# Antibody Fv edits against an actinomycete SH3 domain-containing protein

The target was an SH3 domain-containing protein from Actinomycetes.

Target sequence: MQQRDARDSLQIRTGERLKLADGSTVVVKDNPMDGVWLFCEYLNSPDSSLIGTEQPVYGTDVVDFVSEDTK

Starting Fv, each chain numbered sequentially: VH: EVQLVESGGGLVQPGGSLRLSCAASGFTFSDYSMSWVRQAPGKGPEWVANINSDGNAIHYVDSVKGRFTISRDNAKNSLYLQMNSLRAEDTAVYYCARLPTLSSDKAYWGQGTLVTVSS VL: DIQMTQSPSSLSASVGDRVTVTCRASEFIFINLNWYQQKPGKAPKVLIYAATKLASGVPSRFSGSGSGTDFTLTISSLQPEDFATYYCQQNRSSTYTFGQGTKLEIK

Here is the predicted structure of the unmutated complex.
């Protein structure tokens, strides 16, 4: 089984769910493949003002992949 | 060929209620967050409310919290705004809109529906 | 809520002029900033998204710059069709606040 490293932003694709260092869960809306940035929608966050918004996410803030079905 | 068509506006007295509807076509409605944006006569646009694609993240401008309810029916490609306890300052053209995101410049607005709150 | 303050509120300019409009956010919004053009009787049209990205079909004379709290829309050579009202909007917070607008009038 091949495991991808979520800390390498070049291995992350649109539609994937990620856990961030601040405890947020996001879904990737666009990866410009620059190795630095992701554009993600916040699905859950300690900062409720982010939930439902799309934000730039720095690639080094990504901790791991998260399963799509979290319910 | 994207279309957003608002309906349900009209003249109402202060304290009254209206329900706005928006019929969407030409894109996969269930994939996108949707907003209501209003524009009072002679004023700029004011964002009113947003609902994400599956309806589980909802936000309002402070001035309408507790009075307005945004909802959607993805099976009917429809967006709604229930407006209760209407005030004169709610008088505006109300637009159904898909607003741009950081990753997409695609944005669509309906023609708007006029809500007039006057005694 | 994040307040968006535009400057100037209006200006007069001639065809061919270079025009700048500024927008200041009351708090840090990173690059989460859109610019819109609105003509009378029409809904706003997006010009710039993500602070600097030109929207599809928008002429290259339009450009956006800035990040954080201070943002600028520039029209490098004003055309007759550019006389309109311009709005900034933040989409950093969940409340998506618009600026009060800048009306660009023919001199």
């Amino acid at each position: 089984m091949q495991q991808r490293d979520a800390r390498d932003s070049l291995q992350i694709r649109t539609g994937e769910r990620l856990k961030l260092a601040d405890g947020s869960t996001v879904v990737v809306k666009d990866n410009p493949m620059d190795g630095v940035w992701l554009f993600c929608e916040y699905l859950n966050s300690p900062d409720s003002s982010l939930i439902g918004t799309e934000q730039p996410v720095y690639g080094t803030d990504v901790v791991d992949f998260v399963s799509e079905d979290t319910k | 060929e994207v279309q957003l068509v608002e309906s349900g506006g009209g003249l109402v007295q202060p304290g009254g209620s209206l329900r706005l509807s928006c019929a969407a076509s030409g894109f996969t409605f269930s994939d996108y967050s949707m907003s209501w944006v209003r524009q009072a006569p002679g004023k700029g646009p004011e964002w009113v409310a947003n609902i994400n694609s599956d309806g589980n993240a909802i936000h309002y401008v402070d001035s309408v919290k507790g009075r307005f309810t945004i909802s959607r029916d993805n099976a009917k490609n429809s967006l709604y705004l229930q407006m209760n306890s209407l005030r004169a300052e709610d008088t505006a053209v109300y637009y159904c809109a898909r607003l741009p995101t950081l990753s997409s410049d695609k944005a669509y607005w309906g023609q708007g529906t006029l809500v007039t709150v006057s005694s | 809520d994040i307040q968006m303050t535009q400057s100037p509120s209006s200006l007069s300019a001639s065809v061919g002029d270079r025009v700048t409009v500024t927008c200041r956010a009351s708090e840090f919004i990173f690059i989460n900033l859109n610019w819109y053009q609105q003509k009378p009787g029409k809904a706003p049209k997006v010009l710039i998204y993500a602070a600097t990205k030109l929207a599809s079909g928008v002429p290259s004379r339009f450009s956006g710059s800035g990040s954080g709290t201070d943002f600028t829309l520039t029209i490098s050579s004003l055309q007759p069709e550019d006389f309109a009202t311009y709005y900034c909007q933040q989409n950093r917070s969940s409340t998506y606040t618009f600026g009060q607008g800048t009306k660009l009038e023919i001199k």

All structures and outcomes here were computed, not measured.

## The loops facing target Ser49, Glu54 and Gln55

The first trial put serine in place of heavy Asn52, valine in place of light Ile31 and arginine in place of light Ser94. Asn52 and Ile31 had grazed target Glu41 and Phe39 respectively, while Ser94 shared a backbone hydrogen bond with target Ser49. The predicted grip loosened relative to the parent, the best design so far. No reliable pose emerged, and no single edit could be blamed.

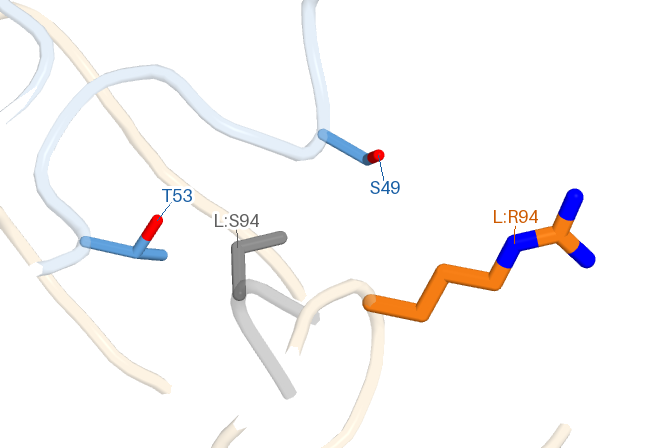
Arginine in place of light Ser94 near target Ser49 and Thr53, with the old side chain gray, the new one orange and the target blue. Only one of the repeated predictions is pictured each time, with dashes for its possible hydrogen bonds; the text goes by what most predictions agree on, which may be fewer bonds.

Next came asparagine in place of heavy Ser103, in CDR3. The serine lay against target Asp30 and Phe39 and hydrogen-bonded to Glu54 through both backbone and side chain. Predicted affinity trailed the parent's. The pose was uncertain, but a bulkier amide may have fitted poorly where the hydroxyl sat.

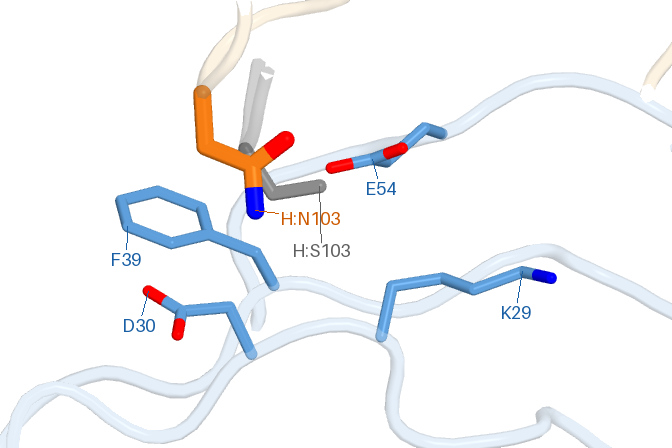
Asparagine in place of heavy Ser103, with target Asp30, Phe39 and Glu54.

Another trial put asparagine in place of light Arg92, whose backbone and side chain hydrogen-bonded to target Gln55. The calculations indicated that this disfavored complex formation. There was no dependable pose, though asparagine was plausibly too short to reach Gln55.

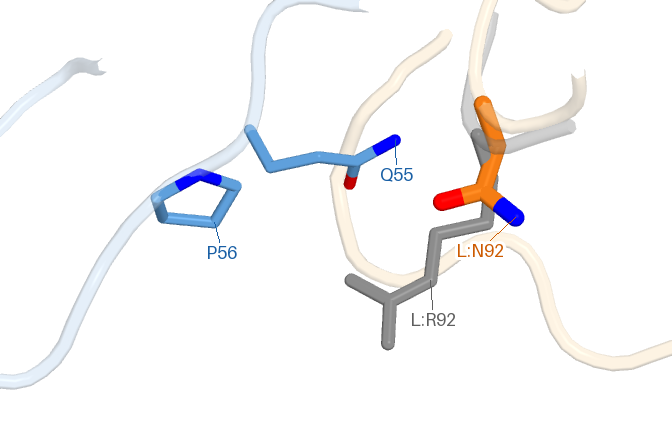
Asparagine in place of light Arg92, with target Gln55 and Pro56.

The light chain then took isoleucine in place of Phe30, serine in place of Asn91 and arginine in place of Tyr96. Phe30 had rested on target Trp37 and Pro56, Asn91 had brushed Glu54 and Gln55, and Tyr96 had skimmed Gly52 and Thr53. This variant was predicted to bind about the same, and the parent stayed. With an uncertain pose and possibly offsetting edits, that did not show these residues were dispensable.

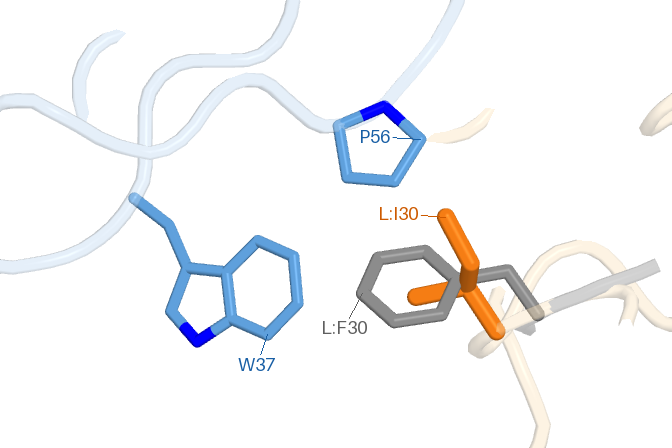
Isoleucine in place of light Phe30, with target Trp37 and Pro56.

## The patch around target Phe39 and its neighbors

The next edit was isoleucine in place of heavy Leu102, which nestled against target Phe39, Glu54, Gln55 and Pro56. The model suggested it would likely bind better, and it became the parent. Isoleucine touched the same residues, while heavy Asn52 gained a hydrogen bond to target Glu41 and heavy Ser103 lost its backbone bond to Glu54. Branching nearer the backbone may have suited this partly hydrophobic surface.

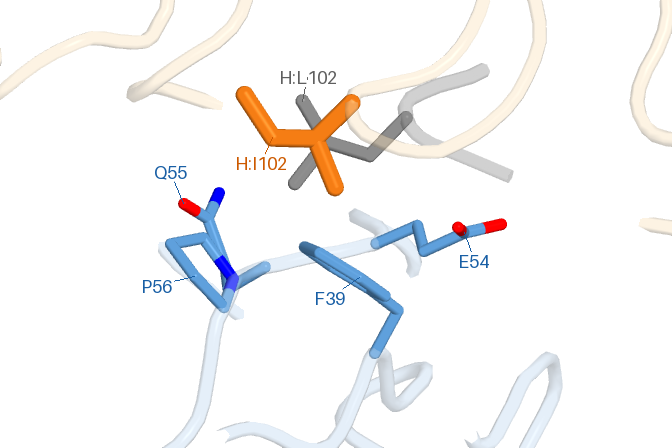
Isoleucine in place of heavy Leu102, with target Phe39, Glu54, Gln55 and Pro56.

The following trial combined arginine in place of heavy Ser53, lysine in place of light Arg92 and threonine in place of light Ser93. Ser53 had no consistent contact, Arg92 bonded to target Gln55, and Ser93 lightly touched target Ser49 and Thr53. The predicted grip tightened, and all three edits were carried forward.

Arg53 formed a salt bridge with target Glu41 and leaned on Leu43, despite the positive Arg17 and Lys29 nearby. Lys92 kept the Gln55 bonds and lay against that residue, and Thr93 settled onto Ser49. Elsewhere, heavy Ser33 bonded to the target Gly52 backbone, heavy Ser103 regained its backbone bond, light Ile31 met target Pro56, and heavy Asn52 released Glu41. The credit could not be divided among the edits.

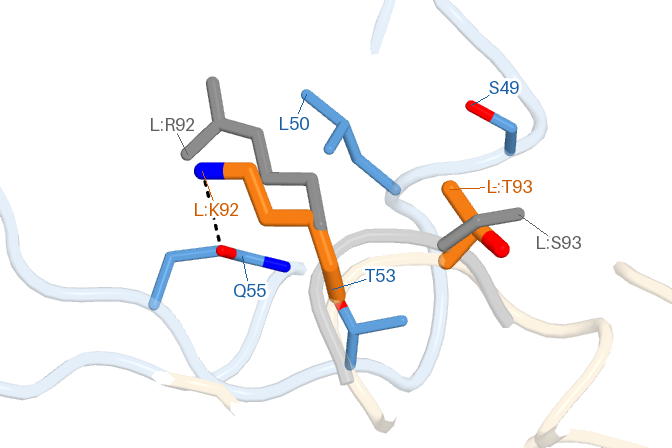
Lysine in place of light Arg92 and threonine in place of light Ser93, with target Ser49, Thr53 and Gln55.

Then came leucine in place of heavy Ile102, arginine in place of light Lys92 and serine in place of light Thr93, reverting residues that touched the target's Phe39 patch, Gln55 and Ser49 respectively. Computed affinity fell far below the parent's. Leucine and arginine kept their predecessors' contacts, but Ser93 only grazed target Thr53. Light Phe30 and Ile31 left target Pro56, and light Ser94 lost a bond to the target Ile51 backbone. Heavy Arg53 alone evidently could not sustain the gains.

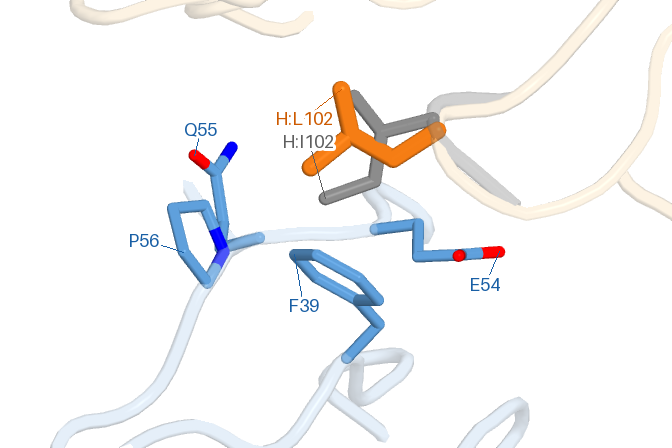
Leucine in place of heavy Ile102, with target Phe39, Glu54, Gln55 and Pro56.

## The target's Glu54 site and Ser49 helix

Histidine was tried in place of heavy Ser103, which now touched target Phe39 and bonded to Glu54. The calculations indicated that it strongly disfavored the complex. The ring pressed against Asp30 and Glu54, keeping the backbone bond but not the side-chain one. Light Asn32 also lost its bond to the Glu54 backbone and light Ile31 left Pro56, suggesting that the bulk disturbed neighboring loops.

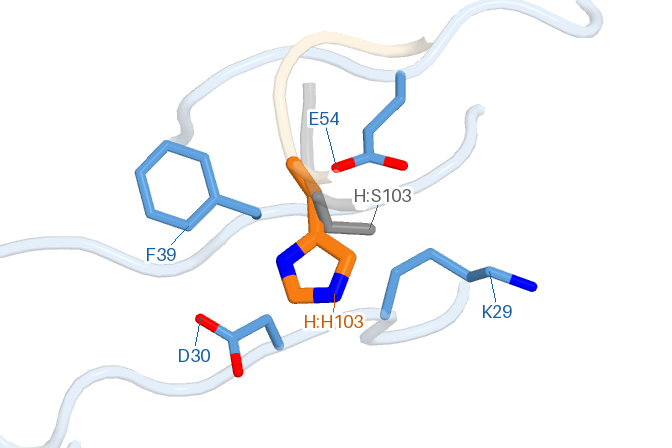
Histidine in place of heavy Ser103, with target Asp30, Phe39 and Glu54.

Another trial put asparagine in place of heavy Asp31, asparagine in place of heavy Ser103 and glycine in place of light Thr93. The old residues had, respectively, grazed target Glu41, bonded to Glu54 and rested on Ser49. This variant was predicted to bind far worse and gave no trustworthy pose. Asn103 was a suspect, having fared poorly alone, but the other edits may have contributed.

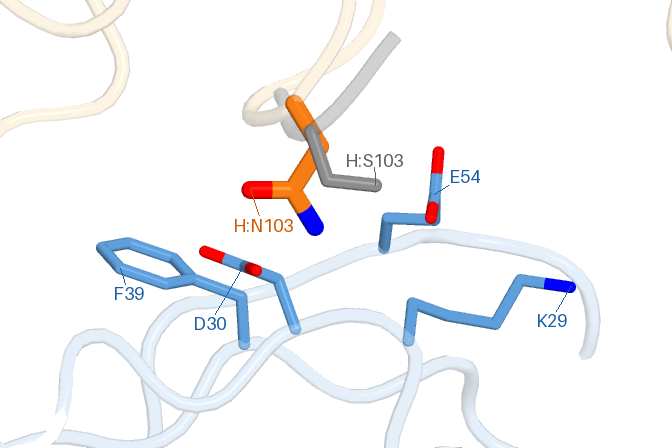
Asparagine in place of heavy Ser103, with target Lys29, Asp30, Phe39 and Glu54.

Leucine then went in place of light Thr93, which sat against Ser49 in a target helix. The model suggested it would likely bind worse. Leucine only brushed Ser49 and Thr53, so compact threonine seemed to fit this polar spot better.

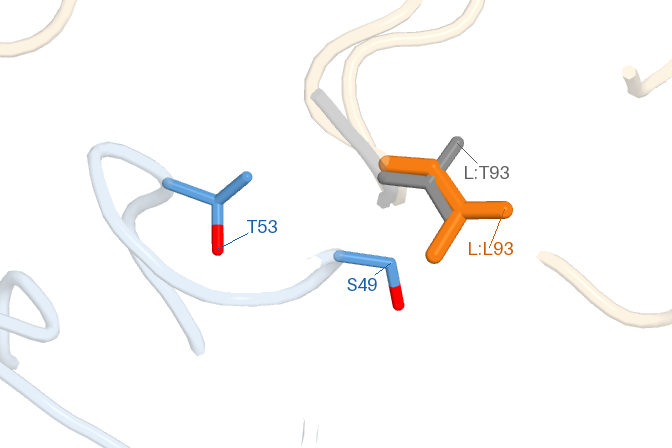
Leucine in place of light Thr93, with target Ser49 and Thr53.

Next was aspartate in place of heavy Ser103, the hydroxyl partner of target Glu54. The predicted grip loosened sharply. No reliable pose resulted, but a carboxylate would probably be repelled by target Glu54 and Asp30.

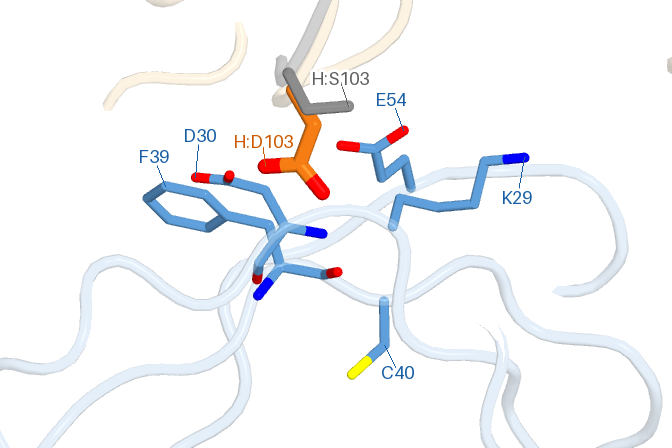
Aspartate in place of heavy Ser103, laid onto the parent's pose, with target Asp30, Phe39 and Glu54.

Alanine in place of heavy Ser103 removed just the hydroxyl that bonded to target Glu54. Predicted affinity trailed the parent's by a wide margin, and the pose was uncertain. Small size was apparently not enough: taken together, the variants here pointed to a need for a small hydrogen-bond donor.

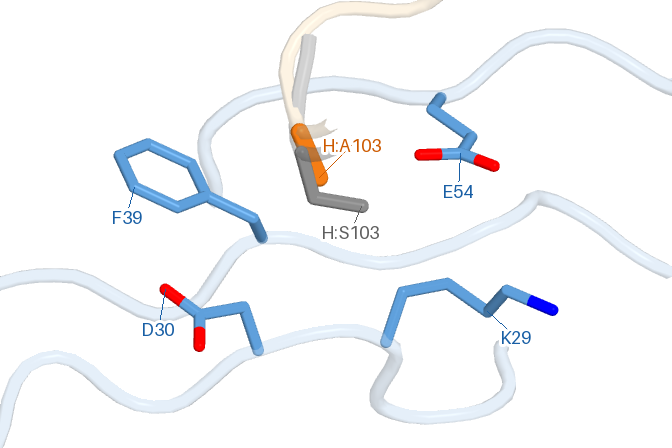
Alanine in place of heavy Ser103, with target Asp30, Phe39 and Glu54.

Tyrosine was then put in place of light Asn32, in CDR1, which bonded to the target Glu54 backbone. The calculations indicated that this disfavored complex formation. Tyrosine kept that bond and added one to Gln55, and the heavy chain gained contacts with target Lys29, Leu43 and Gly52. However, heavy Ser33 lost its Gly52 bond, heavy Thr101 its packing against Glu54 and heavy Ile102 its contact with Gln55. The ring may have shifted the heavy chain at the expense of more useful contacts.

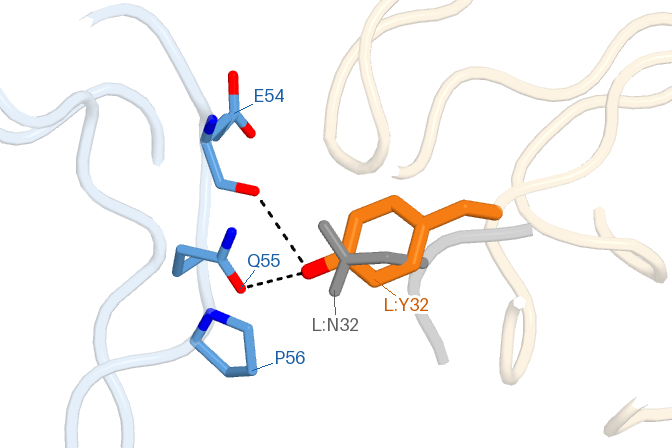
Tyrosine in place of light Asn32, with target Glu54, Gln55 and Pro56.

## Around target Ile51 and Gly52

The next edit was threonine in place of heavy Ser33, in CDR1, which hydrogen-bonded to the target Gly52 backbone. This variant was predicted to bind better and became the parent. The bond persisted and nothing new appeared, so the contacts did not explain the gain. Perhaps the methyl group steadied the hydroxyl.

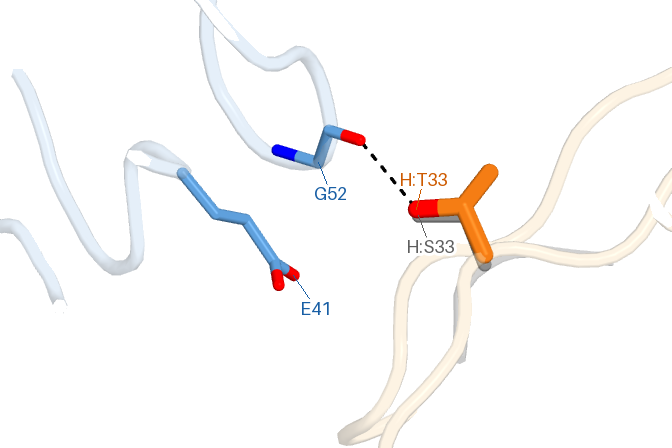
Threonine in place of heavy Ser33, with target Glu41 and Gly52.

Leucine followed in place of light Tyr96, which only skimmed target Gly52 and Thr53. The model suggested it would likely bind far worse, and gave no dependable pose. Such faint contacts did not explain the loss. Tyrosine may have supported the loops where the chains meet, although the earlier combination containing arginine here had come out level.

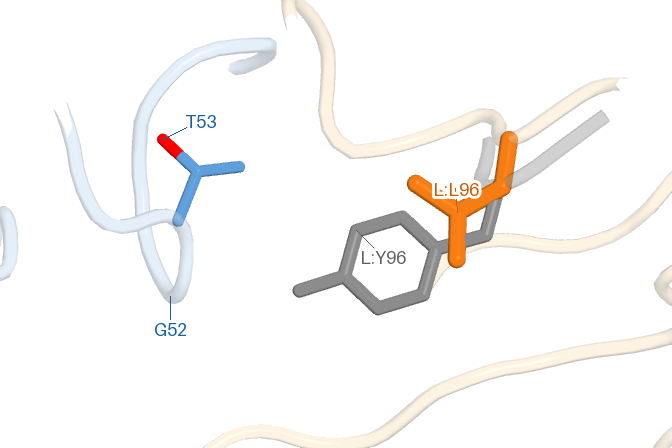
Leucine in place of light Tyr96, with target Gly52 and Thr53.

Serine was tried in place of heavy Asn56, in CDR2, which just reached target Ile51. The predicted grip tightened, and the edit was kept. Serine hydrogen-bonded to target Lys71, plausibly explaining the gain, though that residue ends the modelled chain and could be mobile.

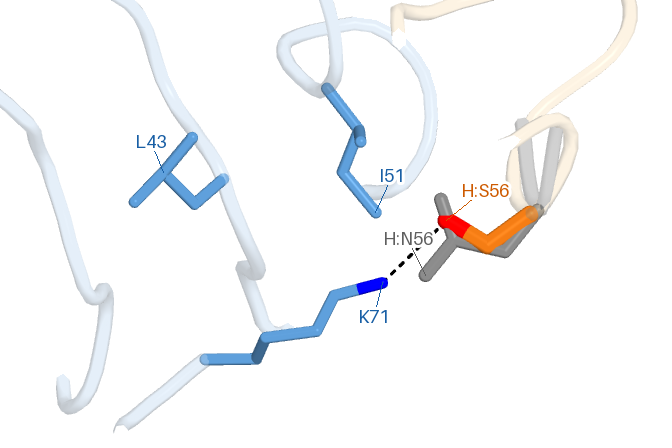
Serine in place of heavy Asn56, with target Leu43, Ile51 and Lys71.

## The whole interface

The best design carried heavy Thr33, Arg53, Ser56 and Ile102 with light Lys92 and Thr93. It was predicted to bind far better than the start, with a confidently modelled interface.

Final Fv: VH: EVQLVESGGGLVQPGGSLRLSCAASGFTFSDYTMSWVRQAPGKGPEWVANINRDGSAIHYVDSVKGRFTISRDNAKNSLYLQMNSLRAEDTAVYYCARLPTISSDKAYWGQGTLVTVSS VL: DIQMTQSPSSLSASVGDRVTVTCRASEFIFINLNWYQQKPGKAPKVLIYAATKLASGVPSRFSGSGSGTDFTLTISSLQPEDFATYYCQQNKTSTYTFGQGTKLEIK

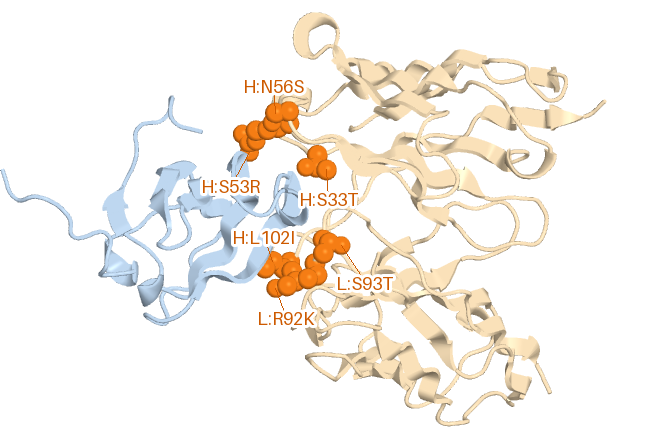
The final complex, with the target pale blue, the binder pale orange and side chains changed from the start as orange spheres.

The predictions favored an interface centered on target Phe39 and the Glu54 to Pro56 strand. Heavy position 103 needed serine's small hydroxyl for Glu54, which heavy Thr101 and light Asn32 also bonded. Heavy 102 preferred isoleucine to leucine, while light Phe30 and Ile31 covered Pro56. Light 92 suited a long hydrogen-bond donor for Gln55.

Around that center, the predictions favored threonine at light 93 against target Ser49, threonine at heavy 33 for the Gly52 backbone, and serine at heavy 56 for Lys71. Heavy Arg53 paired with target Glu41, though its own benefit was never isolated.

The models argued against enlarging heavy Ser103, making it acidic or removing its hydroxyl. They also disfavored asparagine at light 92, tyrosine at light 32, and leucine at light 93 or 96.